Side-chain changes in a minibinder against a DUF1828 protein

The target is a bacterial DUF1828 domain-containing protein.

Target sequence: MNANIRNRLNIEIKKAYYVFTRYKSPCTFAILYHEEELHVAKLGEFVRISDHLLKVDDNHYFINFAFTEQNGAFKASQNLILYLDKHFNNRTSCIAVDTFDSTHSSTIVINRLMQILQEIKKDPYSRIEDENILNGLV

Starting binder sequence: MNVSKLTEKEQKEIFDEYYSNLRSELKSQGNDTKAKQLDEFVEMLKAKGFGPEPSLELFLIGFGPHL

Here is the predicted structure of the unmutated complex.
Amino acid sequence: MNANIRNRLNIEIKKAYYVFTRYKSPCTFAILYHEEELHVAKLGEFVRISDHLLKVDDNHYFINFAFTEQNGAFKASQNLILYLDKHFNNRTSCIAVDTFDSTHSSTIVINRLMQILQEIKKDPYSRIEDENILNGLV
Amino acid sequence: MNVSKLTEKEQKEIFDEYYSNLRSELKSQGNDTKAKQLDEFVEMLKAKGFGPEPSLELFLIGFGPHL
Repeated sequence: MNANIRNRLNIEIKKAYYVFTRYKSPCTFAILYHEEELHVAKLGEFVRISDHLLKVDDNHYFINFAFTEQNGAFKASQNLILYLDKHFNNRTSCIAVDTFDSTHSSTIVINRLMQILQEIKKDPYSRIEDENILNGLV
Repeated sequence: MNVSKLTEKEQKEIFDEYYSNLRSELKSQGNDTKAKQLDEFVEMLKAKGFGPEPSLELFLIGFGPHL
């Protein structure tokens, strides 16, 4: 991950922390993996206007589900998977979702999401998982 | 923009202008789905009881790149 993308992720995450601290407004962070290259404009058609997208690389997007608690983000992720499967006529996407915790640095946020995503990829039946998959790790 | 330095009247006027402009742009692009989602966001702000200052700031944070 290049330094420019790390800086943009940090800015987005810190902005979300500011919103939560000041207005108690919930949000949920996620990382989408898609096997084929996915352009931001196309992905934008499948998310809500309030969702913030940041391309991490050709196959990964950071998503901020603004104004959305973790259970709502899980449902939004199910809808997103459905749209992507229909559009590409395949099943090549998965999404890691993590419960909001403003005590985490931006590095911890991204590392946890990548760890969840890595565990999803080990199970051919898993498409969306949350941080509970990390509880077996030391 | 420093929202906290505006009067409540100014905050409401700017909010209404940004909301109207973004909504009009979405409709002109044929994006009725996104326009409806924008309307729902604004209704959520009202339902949560946010006054002019938090409403404008949340709008700018949420939709600043679209404006």

All structures and binding outcomes here are predictions from computer modelling, and none has been measured.

Design 1. Gly62 to Ala, in the binder's third helix, where the glycine backbone hydrogen-bonds to target His52. Predicted affinity increases, and this becomes the running best. Ala62 makes the same backbone bond, so the contacts offer no explanation. Alanine favors a helix more than glycine does and may steady this segment in its bound shape.

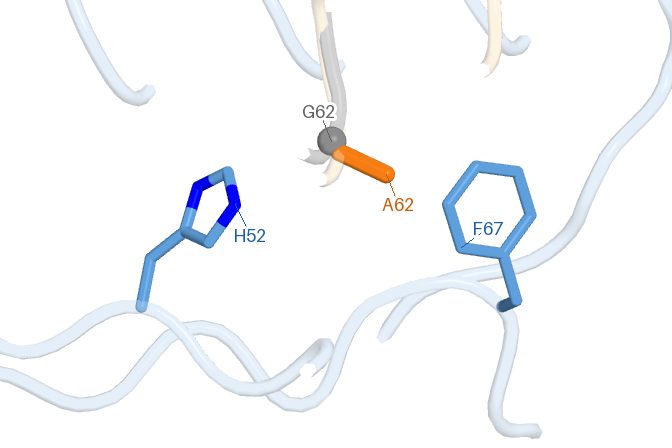
Gly62 to Ala beside target His52 and Phe67, with the old side chain in gray, the new one in orange and the target's residues in blue. Each close-up shows one of several predicted models, with close polar atoms joined by dashes; the text goes by what most predictions agree on, which may be fewer bonds.

Design 2. Leu58 to Glu, at a third-helix position nestled against target Val19, Tyr23 and Phe67. Predicted affinity is far lower, and Leu58 stays. The model cannot place the binder reliably, so there are no new contacts to read. Burying a carboxylate among these aliphatic and aromatic side chains probably costs too much in lost hydration.

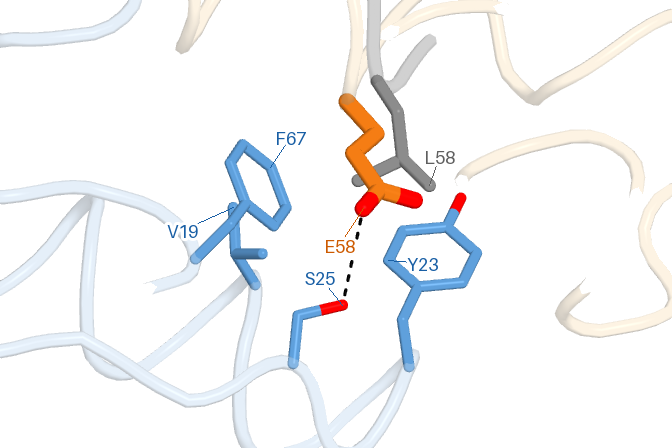
Leu58 to Glu, with target Val19, Tyr23, Ser25 and Phe67.

Design 3. Pro54 to Glu. The proline lies near the start of the third helix, against target Tyr23. Predicted binding is essentially unchanged, so the running best keeps proline. Glu54 also rests on Tyr23, which suggests that the carbon stem of glutamate can stand in for the ring here.

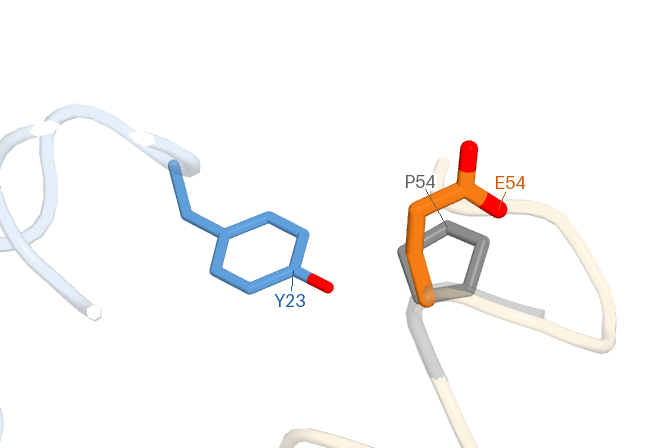
Pro54 to Glu, next to target Tyr23.

Design 4. Glu57 to Asp, in the third helix. The glutamate lies against target Tyr18 and Tyr23, hydrogen-bonds to both, and forms a salt bridge with target Arg22. The design comes out level in the prediction and is not adopted. Asp57 reproduces all of these interactions, so the shorter acid apparently still has enough reach.

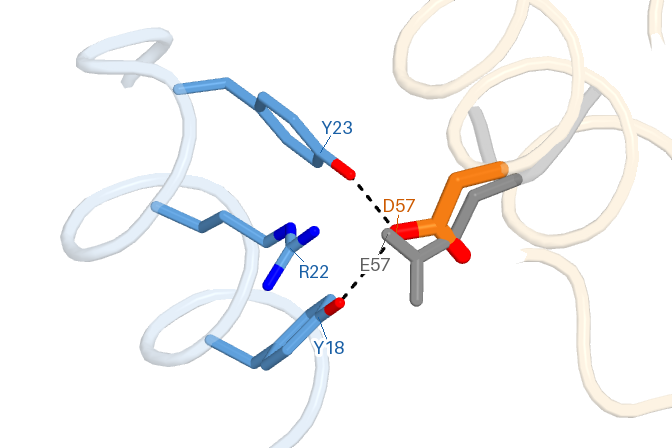
Glu57 to Asp, with target Tyr18, Arg22 and Tyr23.

Design 5. His66 to Tyr, near the end of the third helix. In the running best, the histidine touches target Ile49 and hydrogen-bonds to its backbone. Predicted affinity is about the same, and His66 remains. Tyr66 keeps the packing but drops the hydrogen bond, hinting that this bond adds little.

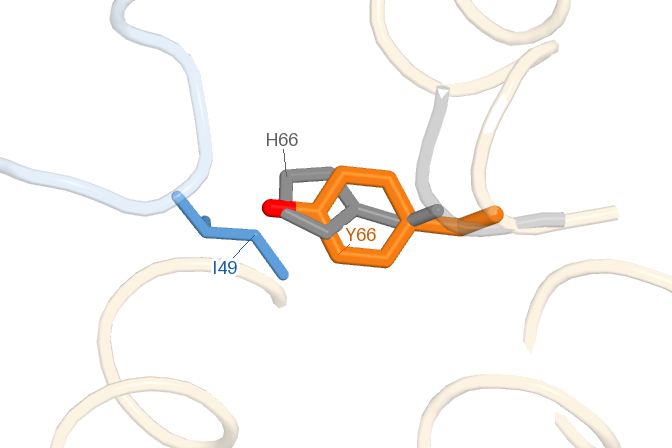
His66 to Tyr, beside target Ile49.

Design 6. Phe50 to Met, in the loop before the third helix, where the ring leans on target Tyr23. Predicted affinity holds steady, and the change is left out. Met50 only grazes Tyr23, so close aromatic packing from this loop seems dispensable, at least with another nonpolar residue in its place.

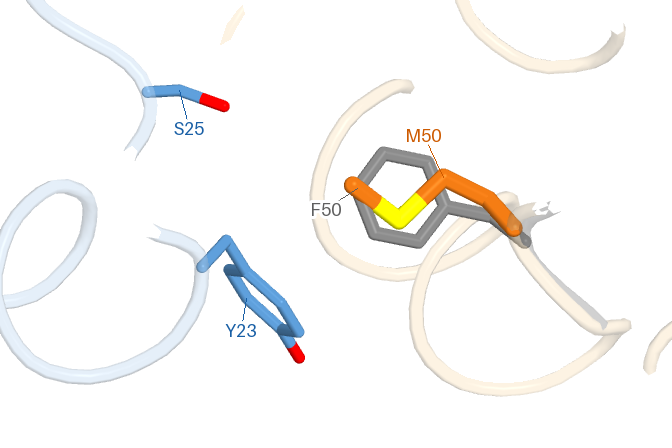
Phe50 to Met, with target Tyr23 and Ser25.

Design 7. Phe63 to His. This third-helix phenylalanine sits against Ile49 and Ser50 in a target loop. Predicted binding is weaker, so the running best stands. His63 touches the same residues, while binder His66 no longer packs against Ile49. The more polar imidazole is probably a poorer partner for the isoleucine's hydrocarbon surface.

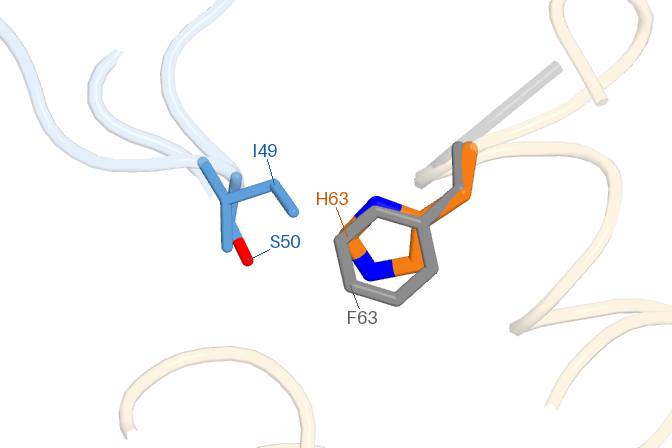
Phe63 to His, against target Ile49 and Ser50.

Design 8. Glu57 to Phe, replacing the acid that bonds to target Tyr18, Arg22 and Tyr23. There is no real shift in predicted affinity, and Glu57 is retained. Phe57 lies against both tyrosines without the hydrogen bonds or salt bridge. Binder Ile61 gains a backbone hydrogen bond to target His52 but leaves Tyr18, while binder Met44 and Leu58 lose target Phe67 and Val19, respectively. The gains may offset the losses, or the glutamate's polar bonds may be worth little to begin with.

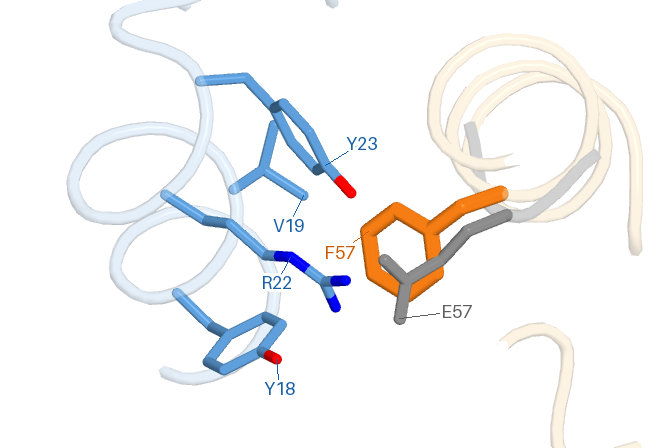
Glu57 to Phe, with target Tyr18, Val19, Arg22 and Tyr23.

Design 9. Phe63 to Tyr, adding a hydroxyl to the ring that meets target Ile49 and Ser50. The design comes out far behind in the prediction and is dropped. Tyr63 still meets both residues, and binder Ile61 gains a backbone hydrogen bond to target His52, but binder Gln37 loses its bond to the Ile49 backbone. Taken with the histidine result, this suggests a site that tolerates polar groups poorly and may lack room for a longer ring.

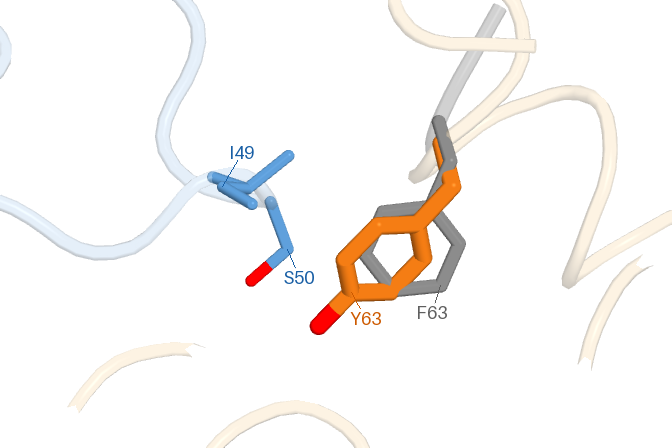
Phe63 to Tyr, against target Ile49 and Ser50.

Design 10. Pro54 to Met, at the proline resting on target Tyr23. Predicted affinity decreases, and Pro54 stays. Met54 still touches Tyr23, but binder Met44 loses target Phe67. That contact also disappeared without penalty in design 8, and glutamate was tolerated at position 54, so neither the lost contact nor the removal of proline clearly explains the drop.

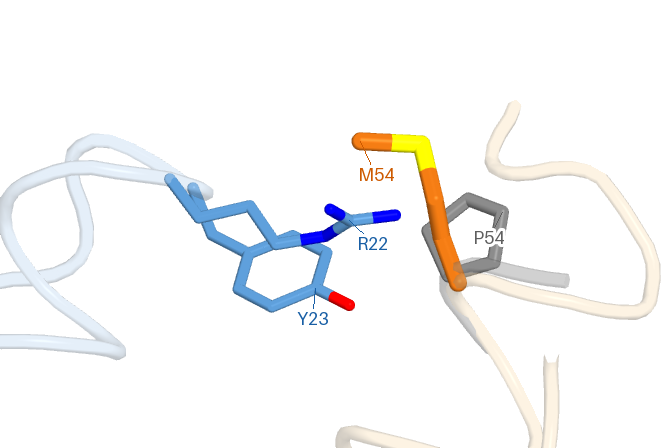
Pro54 to Met, with target Arg22 and Tyr23.

Design 11. Phe50 to Glu, at the loop residue that leans on target Tyr23. Predicted affinity is lower, so the change is discarded. Glu50 forms a salt bridge with target Arg22, and binder Ser55 gains a hydrogen bond to Tyr23. However, binder Glu53 loses its own bridge to Arg22, and Pro54 comes off Tyr23. The new acid seems to compete with an existing one and to disturb the local packing, which methionine did not do.

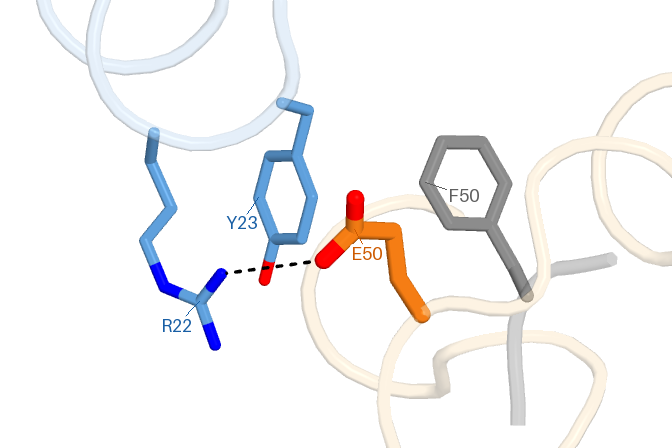
Phe50 to Glu, with target Arg22 and Tyr23.

Design 12. His66 to Gln, replacing the ring that touches target Ile49 and bonds to its backbone. Predicted binding is much the same, and the running best is unchanged. Gln66 has only a glancing contact with Ile49. Since tyrosine was also neutral, this position probably contributes little.

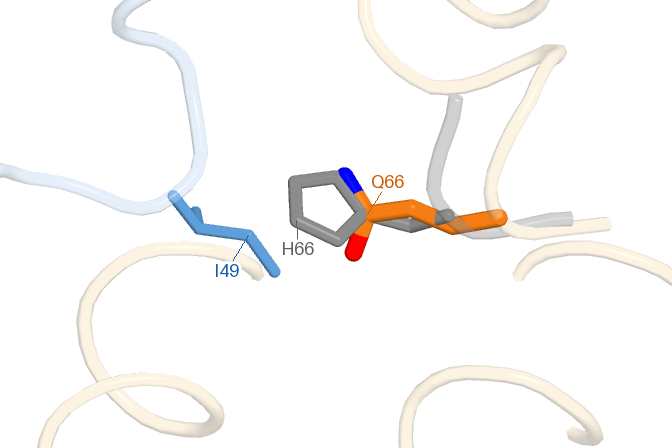
His66 to Gln, beside target Ile49.

Design 13. Leu26 to Phe, in the first helix, where the leucine contacts target Ile49. This one comes out behind in the prediction, and Leu26 is kept. Phe26 still contacts Ile49, and binder Gln37 and Leu38 now pack there too, while His66 stops doing so. The bulkier ring may force a less comfortable arrangement around the isoleucine, though the contacts alone do not show why it is unfavorable.

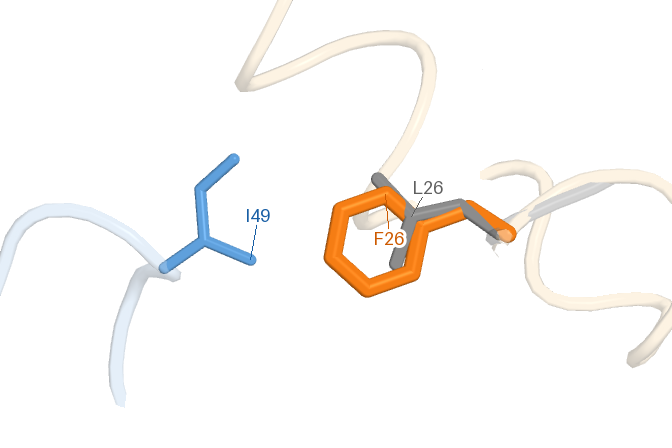
Leu26 to Phe, beside target Ile49.

Design 14. Leu38 to His, at a second-helix residue that only brushes target Ile49. Predicted affinity decreases sharply, and the change is rejected. The model finds no dependable binding arrangement. Given how little target the leucine touches, it may matter mainly for holding the binder's helices together, a job that suits a polar ring badly.

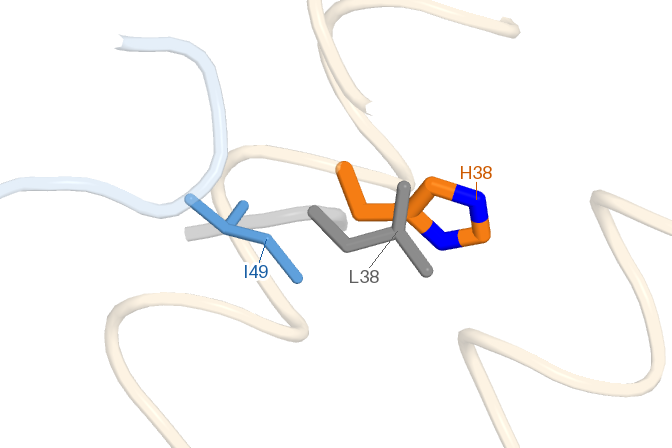
Leu38 to His, near target Ile49.

Design 15. Phe63 to Met, at the ring lying against target Ile49 and Ser50. Predicted binding is stronger, and the new running best carries Met63 along with Ala62. Methionine keeps both contacts. Binder Gln37 adds packing against Ile49 and Pro65 against target His52, while Leu26 loses touch with Ile49. Unlike histidine and tyrosine, methionine keeps the site nonpolar, and its flexible chain may follow the loop's shape better than a rigid ring.

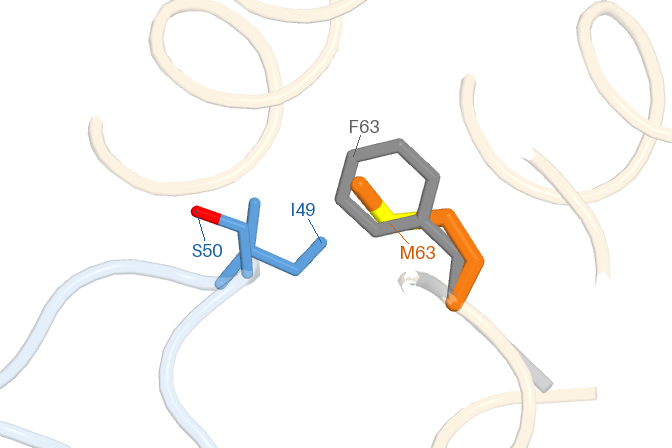
Phe63 to Met, against target Ile49 and Ser50.

Design 16. Glu57 to Arg, reversing the charge that pairs with target Arg22 between Tyr18 and Tyr23. Predicted affinity is about level with the new running best, which keeps Glu57. Arg57 gives up the glutamate's interactions and puts a positive charge near Arg22. Binder Ile61 also loses a contact with target Lys15. The contacts would suggest a penalty, and its absence implies that the prediction depends little on this side chain.

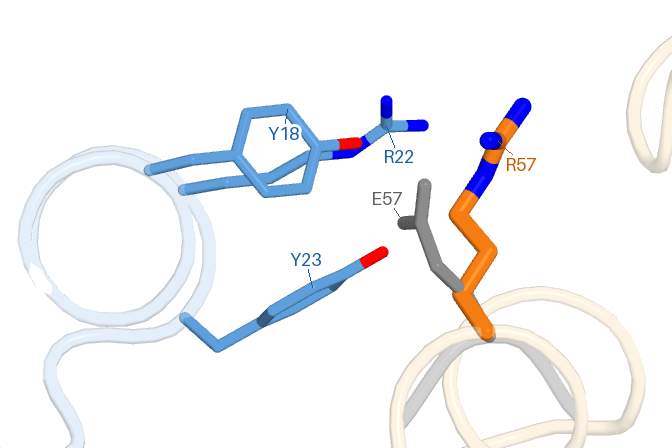
Glu57 to Arg, with target Tyr18, Arg22 and Tyr23.

Design 17. Glu57 to Asp, now with Met63 present, shortening the acid that engages target Tyr18, Arg22 and Tyr23. Predicted affinity again shows no appreciable change, and Glu57 stays. Asp57 preserves the packing, hydrogen bonds and salt bridge. Binder Ile61 loses target Lys15, apparently at little cost.

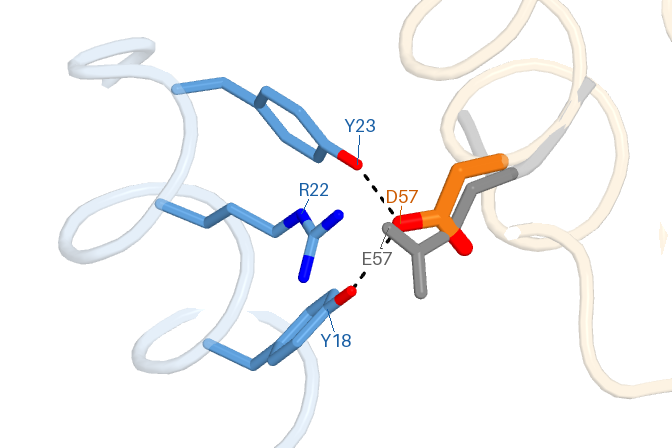
Glu57 to Asp in the Met63 binder, with target Tyr18, Arg22 and Tyr23.

Design 18. Glu53 to Asp, at the start of the third helix, where the glutamate forms a salt bridge with target Arg22. Predicted binding is weaker, so Glu53 is retained. Asp53 has no consistent partner on the target. Elsewhere, binder Phe41 gains target Ser50 and Ile61 loses Lys15. The likely cause is reach: aspartate can get to Arg22 from position 57 but seems too short from here.

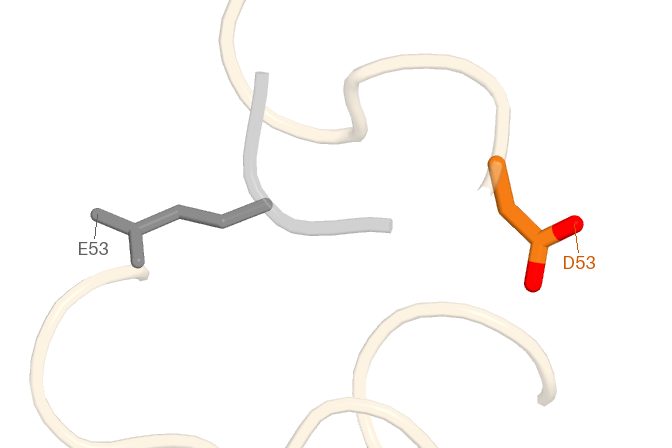
Glu53 to Asp, with the old binder laid onto the new pose and no target residue close enough to be drawn.

Design 19. Met44 to Tyr, at a second-helix residue that contacts target Phe67. Predicted affinity is lower, and Met44 stays. Tyr44 still meets Phe67, as binder Ala62 now does. However, the binder loses the Glu53 bridge to Arg22, the Pro54 contact with Tyr23 and the Ile61 contact with Lys15. The larger ring may push the third helix away from the target helix bearing those residues.

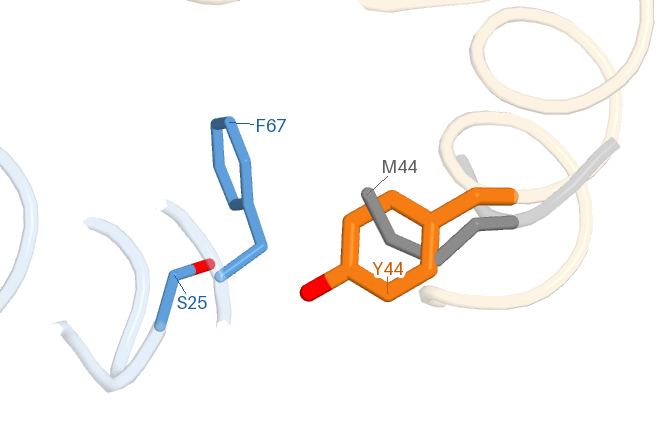
Met44 to Tyr, with target Ser25 and Phe67.

The best design overall is design 15, which carries Gly62 to Ala and Phe63 to Met. Its predicted affinity is far higher than that of the starting binder, and its interface is modelled with confidence.

Final binder sequence: MNVSKLTEKEQKEIFDEYYSNLRSELKSQGNDTKAKQLDEFVEMLKAKGFGPEPSLELFLIAMGPHL

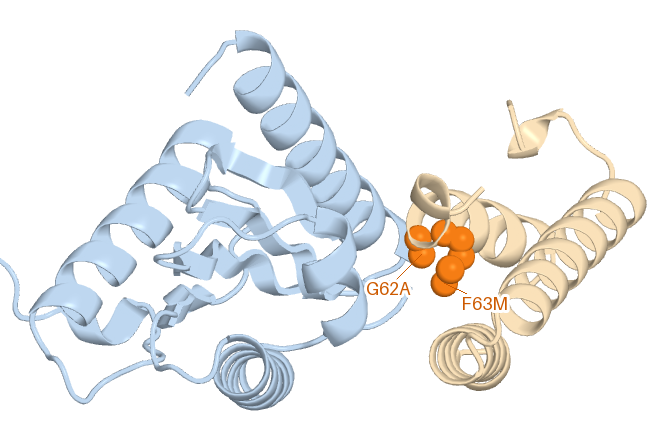
The whole final complex, with the target in pale blue, the binder in pale orange and the side chains that differ from the start as orange spheres.

The predictions favor nonpolar side chains of the right shape at two sites on this target. At the patch formed by Val19, Tyr23 and Phe67, keep binder Leu58 and avoid an acid in its place, with methionine preferred to tyrosine at position 44. At the Ile49 and Ser50 loop, methionine is the best residue tested at binder position 63, while histidine and especially tyrosine are disfavored. Nearby, the predictions favor leucine over phenylalanine at 26, leucine strongly over histidine at 38, and alanine over glycine at 62.

Binder Lys34 and Gln37 hydrogen-bond to the target backbone, at Gly44 and Val47 and at Ile49 respectively. Phe41 covers target Phe67, and Ile61 lies along target Lys15, Tyr18 and Val19. None of these binder residues was changed, so their preferences are untested.

For target Arg22, the predictions favor a full-length glutamate at binder position 53, with no competing acid at 50, where phenylalanine or methionine serves. Position 54 accepts proline or glutamate, but methionine is disfavored. Positions 57 and 66 tolerate every replacement tried, even though Glu57 looks so well connected in the model.